The target is a thioredoxin domain-containing protein from Paenibacillus.

Target sequence: MKEMNQQELLEALERKGEPLVVFFYTPLCGTCKAARRMLEVAEHLLPKELLIAAGNVNMLPMLVNTYRISSVPALLVAPADRSKAPHIYYSMGSVERVLDYIRSVTS

Starting nanobody, numbered sequentially rather than by an antibody scheme: QLQLVESGGGLVQAGGSLRLSCTASGSTYSMGWFRQGPGKEREFVAVIRVPDGSTYYVDSVKGRFTISRDNAKNTLYLQMNSLKSEDTAVYYCAATTWDGGHNRLYWGKGTRVTVSS

The predicted pose of the binder on its target:
């Protein structure tokens, strides 16, 4: 996963043509550590070219407000054409579930 | 359509070893193992990325299980050592393909592993 700041994420979300996955977390969040490990597995099952970004929500006030991120860990999944709003998922209890979320925009 | 055929499951004593195999009918991008114990959701075990050979394991199997692949035979292996009763599950081979910008996920039918004490 690529750690990204607010400007980088805003630019990536505006850019069309490729799917985007954003992992939202805070430091010292135990469930975020478990979710990060599941995403690391998912990355091995997904193309390297797929952008999977990570961001500390304490540093992302505009994204938190715009997408109404209500808790962490959270996974934002945006389709390549950006014509539909991205989906926000909070339930990351298994690698298979995380894969299903991401594959909704990569299949 | 990619087909995945697992083999090598069986009954084994705790502390024993077993090797699972999975043969793919075509090219794969990643291959891995998942398992489903009784009354549980299917869980990740290990994965290998075919182009670069990188591997990843769930913590509970690190040091005991080894994932590997024979490129010539298009066959994935899982070497399971120091088996424990908690390793009892149906083990599923999983693979992804990357074809013209499409990522598809395929599953095998599974092979049963029973670890007796």
């Amino acid at each position: 996963m690529k750690e990204m700041n607010q400007q980088e994420l805003l630019e990536a979300l505006e850019r069309k043509g490729e799917p985007l996955v954003v992992f939202f977390y805070t430091p010292l969040c135990g469930t975020c550590k478990a979710a990060r490990r599941m995403l690391e597995v998912a990355e091995h099952l997904l193309p390297k070219e797929l952008l999977i970004a990570a961001g500390n929500v304490n540093m992302l006030p505009m994204l938190v407000n715009t997408y109404r991120i209500s808790s962490v860990p959270a996974l934002l999944v945006a389709p390549a054409d950006r014509s539909k709003a991205p989906h926000i998922y909070y339930s990351m209890g298994s690698v298979e579930r995380v894969l299903d979320y991401i594959r909704s925009v990569t299949s | 359509q990619l087909q995945l055929v697992e083999s090598g499951g069986g009954l084994v004593q705790a502390g024993g070893s077993l090797r699972l195999s999975c043969t793919a009918s075509g090219s794969t991008y990643s291959m891995g193992w998942f398992r489903q114990g009784p009354g549980k959701e299917r869980e990740f075990v290990a994965v290998i990325r075919v182009p670069d050979g990188s591997t990843y394991y769930v913590d509970s199997v690190k040091g005991r299980f080894t994932i590997s692949r024979d490129n010539a035979k298009n066959t994935l292996y899982l070497q399971m050592n120091s088996l424990k009763s908690e390793d009892t599950a149906v083990y599923y081979c999983a693979a992804t393909t990357w074809d013209g910008g499409h990522n598809r996920l395929y599953w095998g039918k599974g092979t049963r592993v029973t670890v007796s004490s």

All structures and binding effects here are computed rather than measured, with each mutant judged by a model's score for its interface.

The first mutant combines R49→T and D52→S. In the starting design, our initial reference, binder R49 hydrogen-bonds to the backbone of target E43 and L46, while binder D52 forms a salt bridge with target K48. Predicted affinity decreases. The model cannot place the mutant reliably, but these short, neutral side chains probably give up both arginine's reach and the charge pair.

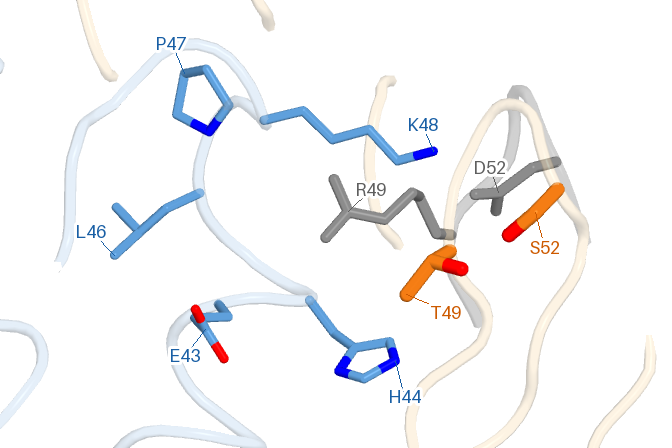
R49→T and D52→S on the reference pose near target E43, H44, L46, P47 and K48, with old side chains gray, new ones orange and target residues blue. Here and below, any dashes link polar atoms that lie close in one sampled model; the discussion ignores those that don't recur across predictions.

Next come R49→Y and Y56→M, replacing the same arginine and a tyrosine that hydrogen-bonds to target E40 and rests on V41 and H44. This mutant ranks worse. Its pose is uncertain, though the loss of hydrogen bonds at either position could be responsible.

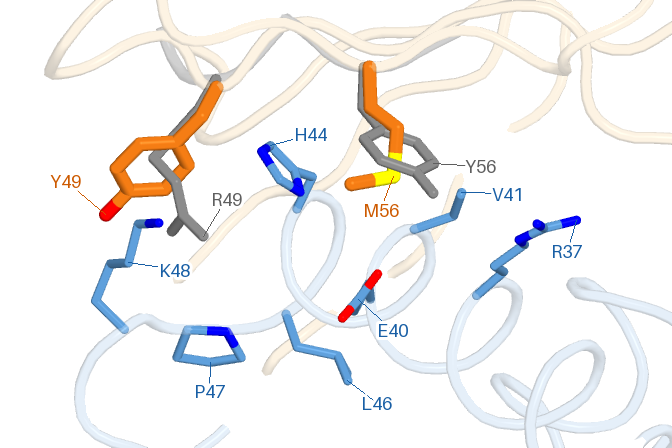
R49→Y and Y56→M with target R37, E40, V41, H44, L46, P47 and K48.

Y56→L replaces that tyrosine again, while H102→D changes a residue that only grazes target T106 and S107. The pair is superior by the score and becomes the reference. L56 lies against target E40, V41 and H44, and D102 stays peripheral. Binder S54 gains a hydrogen bond to target H44, while binder R49 loses its bond to target L46. Leucine may fit this helix face well, but neither substitution is tested alone.

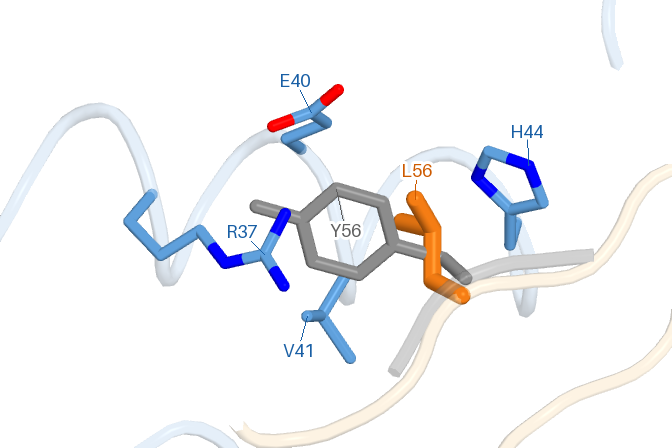
Y56→L with target R37, E40, V41 and H44.

Binder N103 touches target P47 and uses its backbone to hydrogen-bond with target R103 and T106. With N103→L, the ranking is essentially unchanged, so the reference stays. Leucine meets target L46 and keeps the bond to R103, but not the P47 and T106 contacts. Gains and losses may cancel.

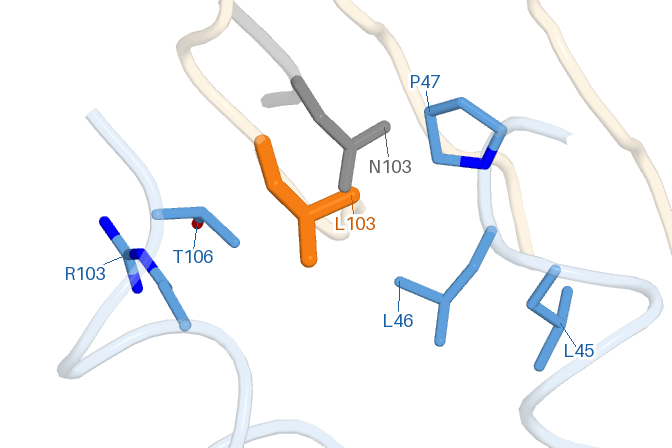
N103→L with target L45, L46, P47, R103 and T106.

D52→Y and D102→K replace two aspartates, one paired with target K48 and the other skimming T106 and S107. Predicted affinity holds about level, and neither is kept. Y52 finds no lasting contact, and K102 only brushes target S107. The K48 salt bridge thus looks dispensable, which points to binder R49 as the likelier loss in the first mutant.

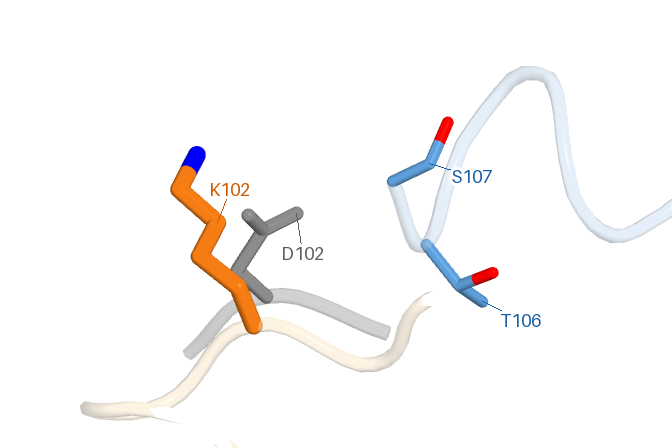
D102→K with target T106 and S107.

R49→F comes with L56→Y. The arginine bonds to the backbone of target E43, and the leucine covers target E40, V41 and H44. The mutant ranks far worse and has no dependable pose. Since tyrosine is accommodated at 56 in the starting design, suspicion falls on phenylalanine, whose ring cannot donate that hydrogen bond.

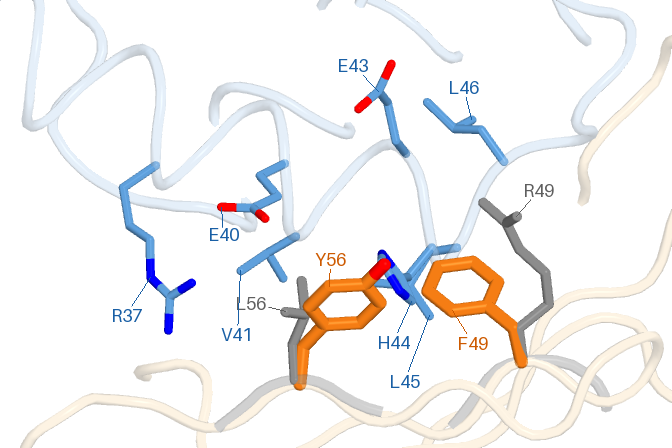
L56→Y and R49→F on the reference pose, with target R37, E40, V41, E43, H44, L45 and L46.

L56→N alters the same leucine, and T96→S trims a threonine that both presses against target L45 and hydrogen-bonds to its backbone. Predicted affinity decreases sharply. No reliable structure emerges, but both substitutions remove nonpolar surface, which plausibly loosens packing along the target helix.

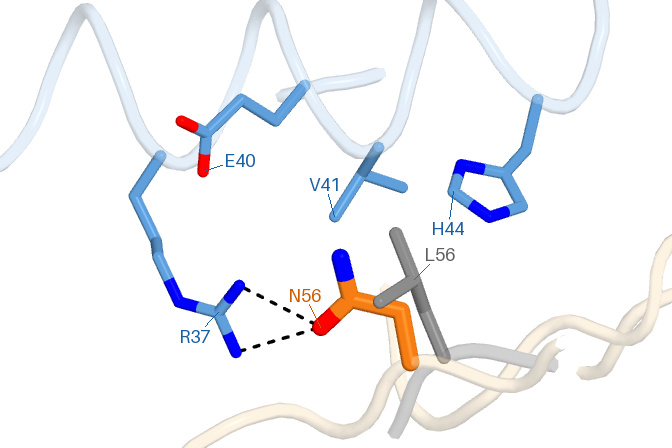
L56→N with target R37, E40, V41 and H44.

S54→T and L56→S change two neighbors of target H44: the serine hydrogen-bonds to it, and the leucine leans on it. By the score, the result is greatly inferior. The new contacts are unresolved. Serine may be too small and polar at 56, or threonine's extra methyl may disturb the bond at 54.

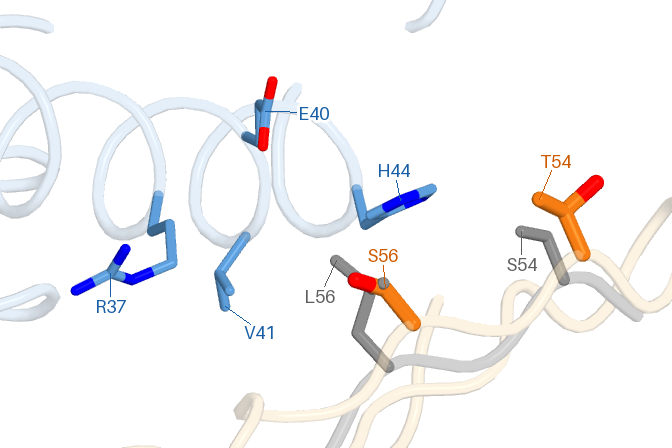
L56→S and S54→T with target R37, E40, V41 and H44.

Another mutant joins S30→Q with L105→D. Binder S30 bonds to the backbone of target H44 and touches L45, while binder L105 rests against target R103. It ranks much worse, without a trustworthy pose. Glutamine may crowd a tight site, and aspartate may bury a charge where leucine supplies nonpolar contact.

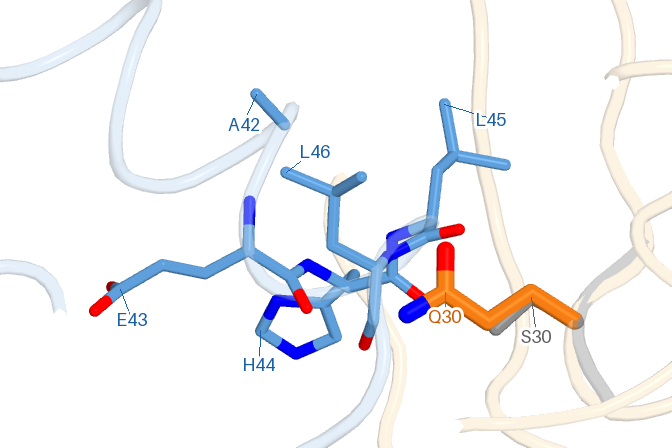
S30→Q on the reference pose, with target A42, E43, H44, L45 and L46.

L56→Y and D102→N revisit the leucine on target E40, V41 and H44 and the aspartate near T106 and S107. Here predicted affinity decreases. Y56 regains its hydrogen bond to target E40, but binder S54 loses its bond to target H44, and binder L105 leaves target R103. The added bond may not repay these losses, although removing the charge at 102 could also matter.

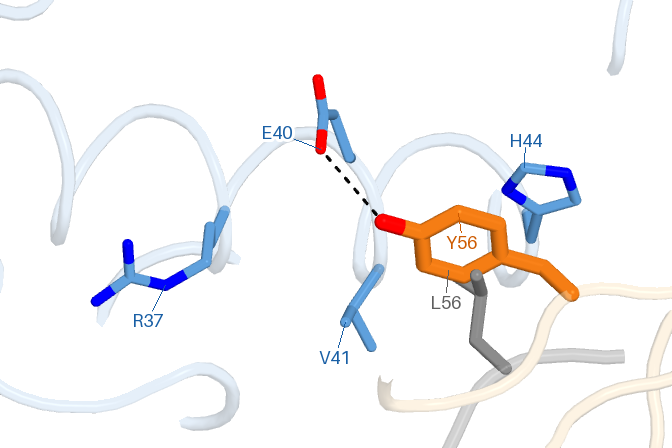
L56→Y with target R37, E40, V41 and H44.

S30→Q is now paired with N103→T, replacing the serine on target H44 and L45 and the asparagine on target P47, R103 and T106. The mutant is far inferior by the score, and its placement is uncertain. Two large drops now share glutamine at 30, which supports crowding there without isolating it.

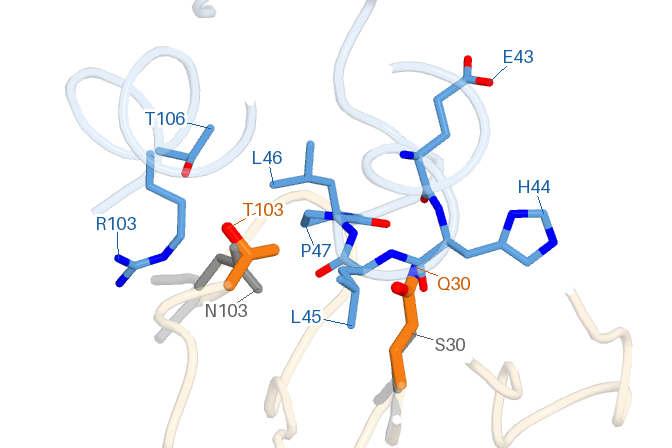
N103→T and S30→Q on the reference pose, with target E43, H44, L45, L46, P47, R103 and T106.

S30→G removes that serine's side chain, including the hydroxyl next to the backbone of target H44. Predicted affinity increases, making this the reference. G30 scarcely touches target H44 and L45, but binder W98 gains contact with target L46 and T106, and the backbone of binder G101 bonds to T106. Some contacts disappear, including the salt bridge from binder R42 to target E96. Glycine's small size or flexibility may let the nearby loops settle more favorably.

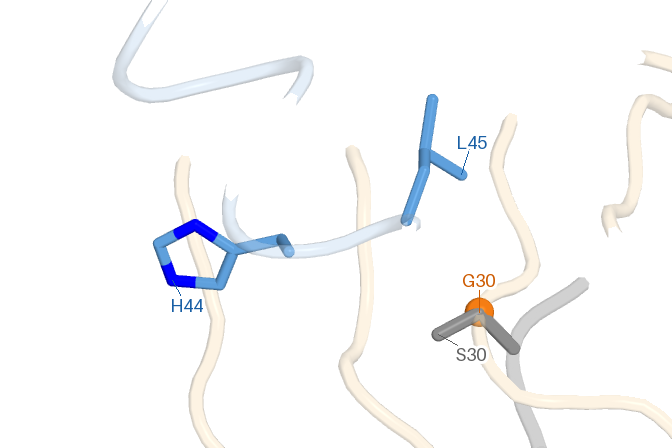
S30→G with target H44 and L45.

Y29→V and L56→Y follow, changing a tyrosine that rests on target P47 and the leucine over E40, V41 and H44. The mutant ranks better, and both substitutions carry forward. V29 lightly touches target H44, L45 and L46, while Y56 covers the same residues as leucine. Binder D102 reaches target S107, and binder D59 loses its salt bridge to target R37. Earlier mutants containing L56→Y rank worse, so either valine supplies the gain or the preference at 56 depends on its surroundings.

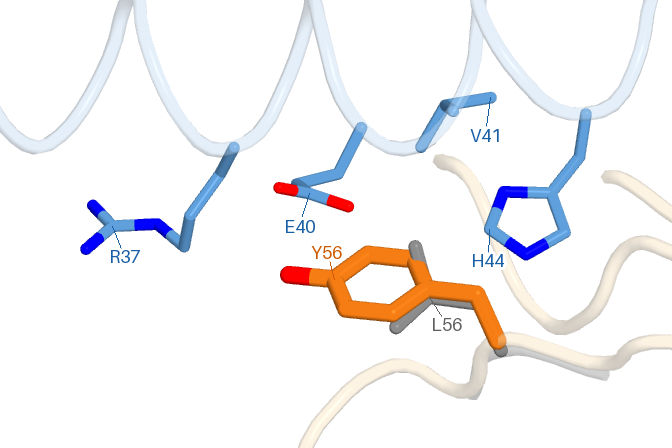
L56→Y beside target R37, E40, V41 and H44.

P51→W puts a large ring where proline has no persistent target contact. This is inferior by the score. W51 lies against target K48, while binder R49 loses both its K48 contact and its bond to the backbone of target E43. The tryptophan seems to displace a more useful interaction than it provides.

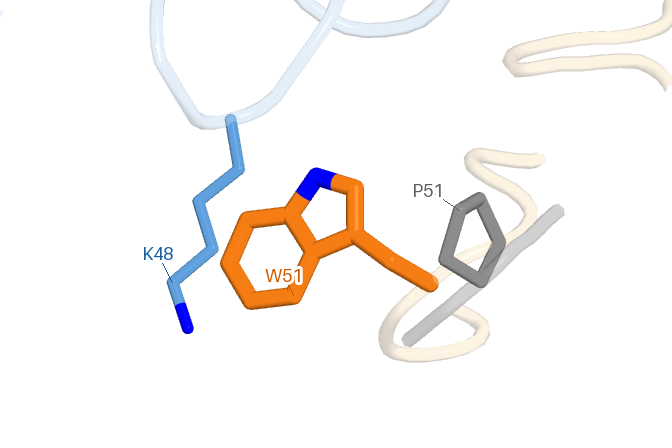
P51→W with target K48.

Binder R104 lies against target R103, bringing two positive charges close together. With R104→W, predicted affinity decreases steeply. The model offers no reliable pose, so contacts do not explain the drop. The rigid ring may simply not fit where a flexible arginine does.

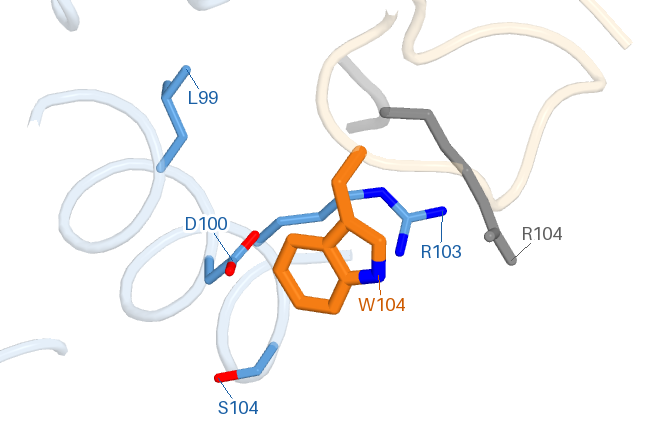
R104→W with target L99, D100, R103 and S104.

I48→V shortens a residue that hardly reaches target H44, and T96→I replaces the threonine bonded to the backbone of target L45. The pair ranks far worse and cannot be placed with confidence. Isoleucine lacks the hydroxyl, whereas the earlier serine lacks the methyl. Position 96 may need both, though neither substitution is isolated.

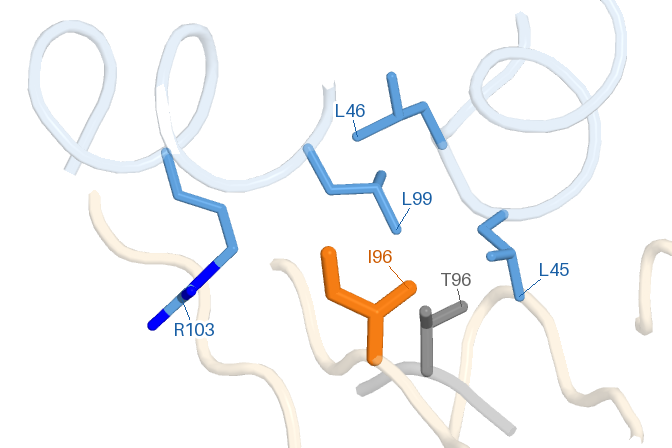
T96→I with target L45, L46, L99 and R103.

P51→S is combined with N103→L. The proline has no stable target partner, while the asparagine now touches target L46 and R103 and hydrogen-bonds to T106 and the L99 backbone. Superior by the score, this mutant becomes the reference. S51 grazes target K48, and binder L103 nestles among target L46, L99 and R103, its backbone bonding to R103. Binder R42 regains its salt bridge to target E96. Leucine plausibly suits this largely nonpolar patch, but it is neutral in the earlier mutant, so the gain may depend on the intervening substitutions or on S51.

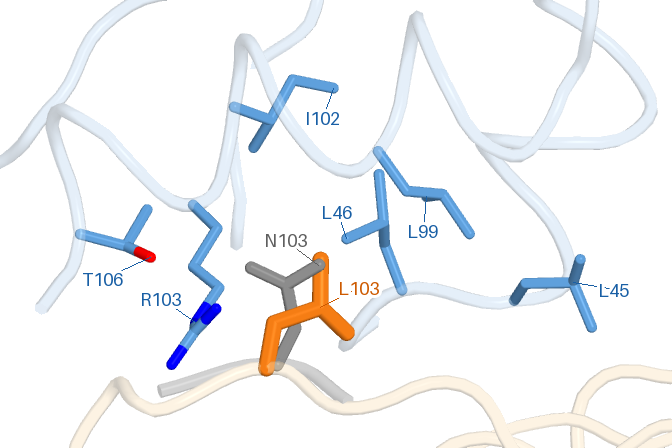
N103→L with target L45, L46, L99, I102, R103 and T106.

That mutant is the best overall, ranking far better than the start and having a confidently predicted interface. It carries Y29→V, S30→G, P51→S, H102→D and N103→L, with tyrosine restored at 56.

Final sequence: QLQLVESGGGLVQAGGSLRLSCTASGSTVGMGWFRQGPGKEREFVAVIRVSDGSTYYVDSVKGRFTISRDNAKNTLYLQMNSLKSEDTAVYYCAATTWDGGDLRLYWGKGTRVTVSS

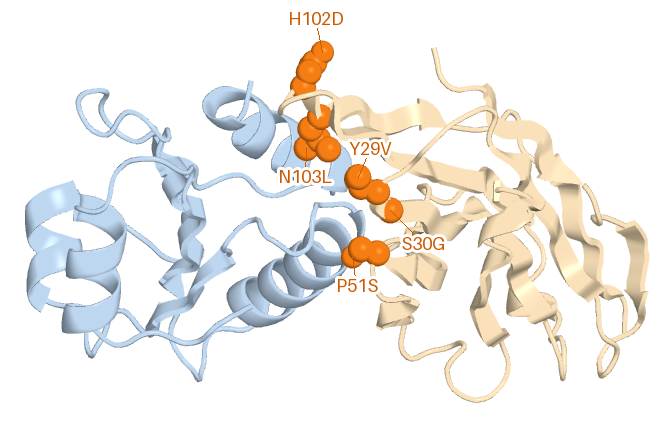
The whole final complex, with the target pale blue, the binder pale orange and side chains that differ from the start as orange spheres.

The predictions favor a binder that covers two stretches of this target, E40 to K48 and E96 to T106. On the first, binder F44, V47 and a sizeable residue at 56, tyrosine or leucine depending on context, supply packing. Binder R49 and T96 hydrogen-bond to the target backbone, and binder S54 bonds to target H44. Compact residues suit the adjoining loop, with glycine at 30 and possibly valine at 29.

On the second stretch, the predictions favor nonpolar side chains at binder W98, L103, L105 and W107, flanked by salt bridges from binder R42 to target E96 and from binder D102 to target R103. Arginine is preferred to tryptophan at binder 104 despite the nearby like charge. The predictions also disfavor tryptophan at 51 and, on the evidence of paired substitutions, glutamine at 30, small polar residues at 56 and replacement of R49 or T96.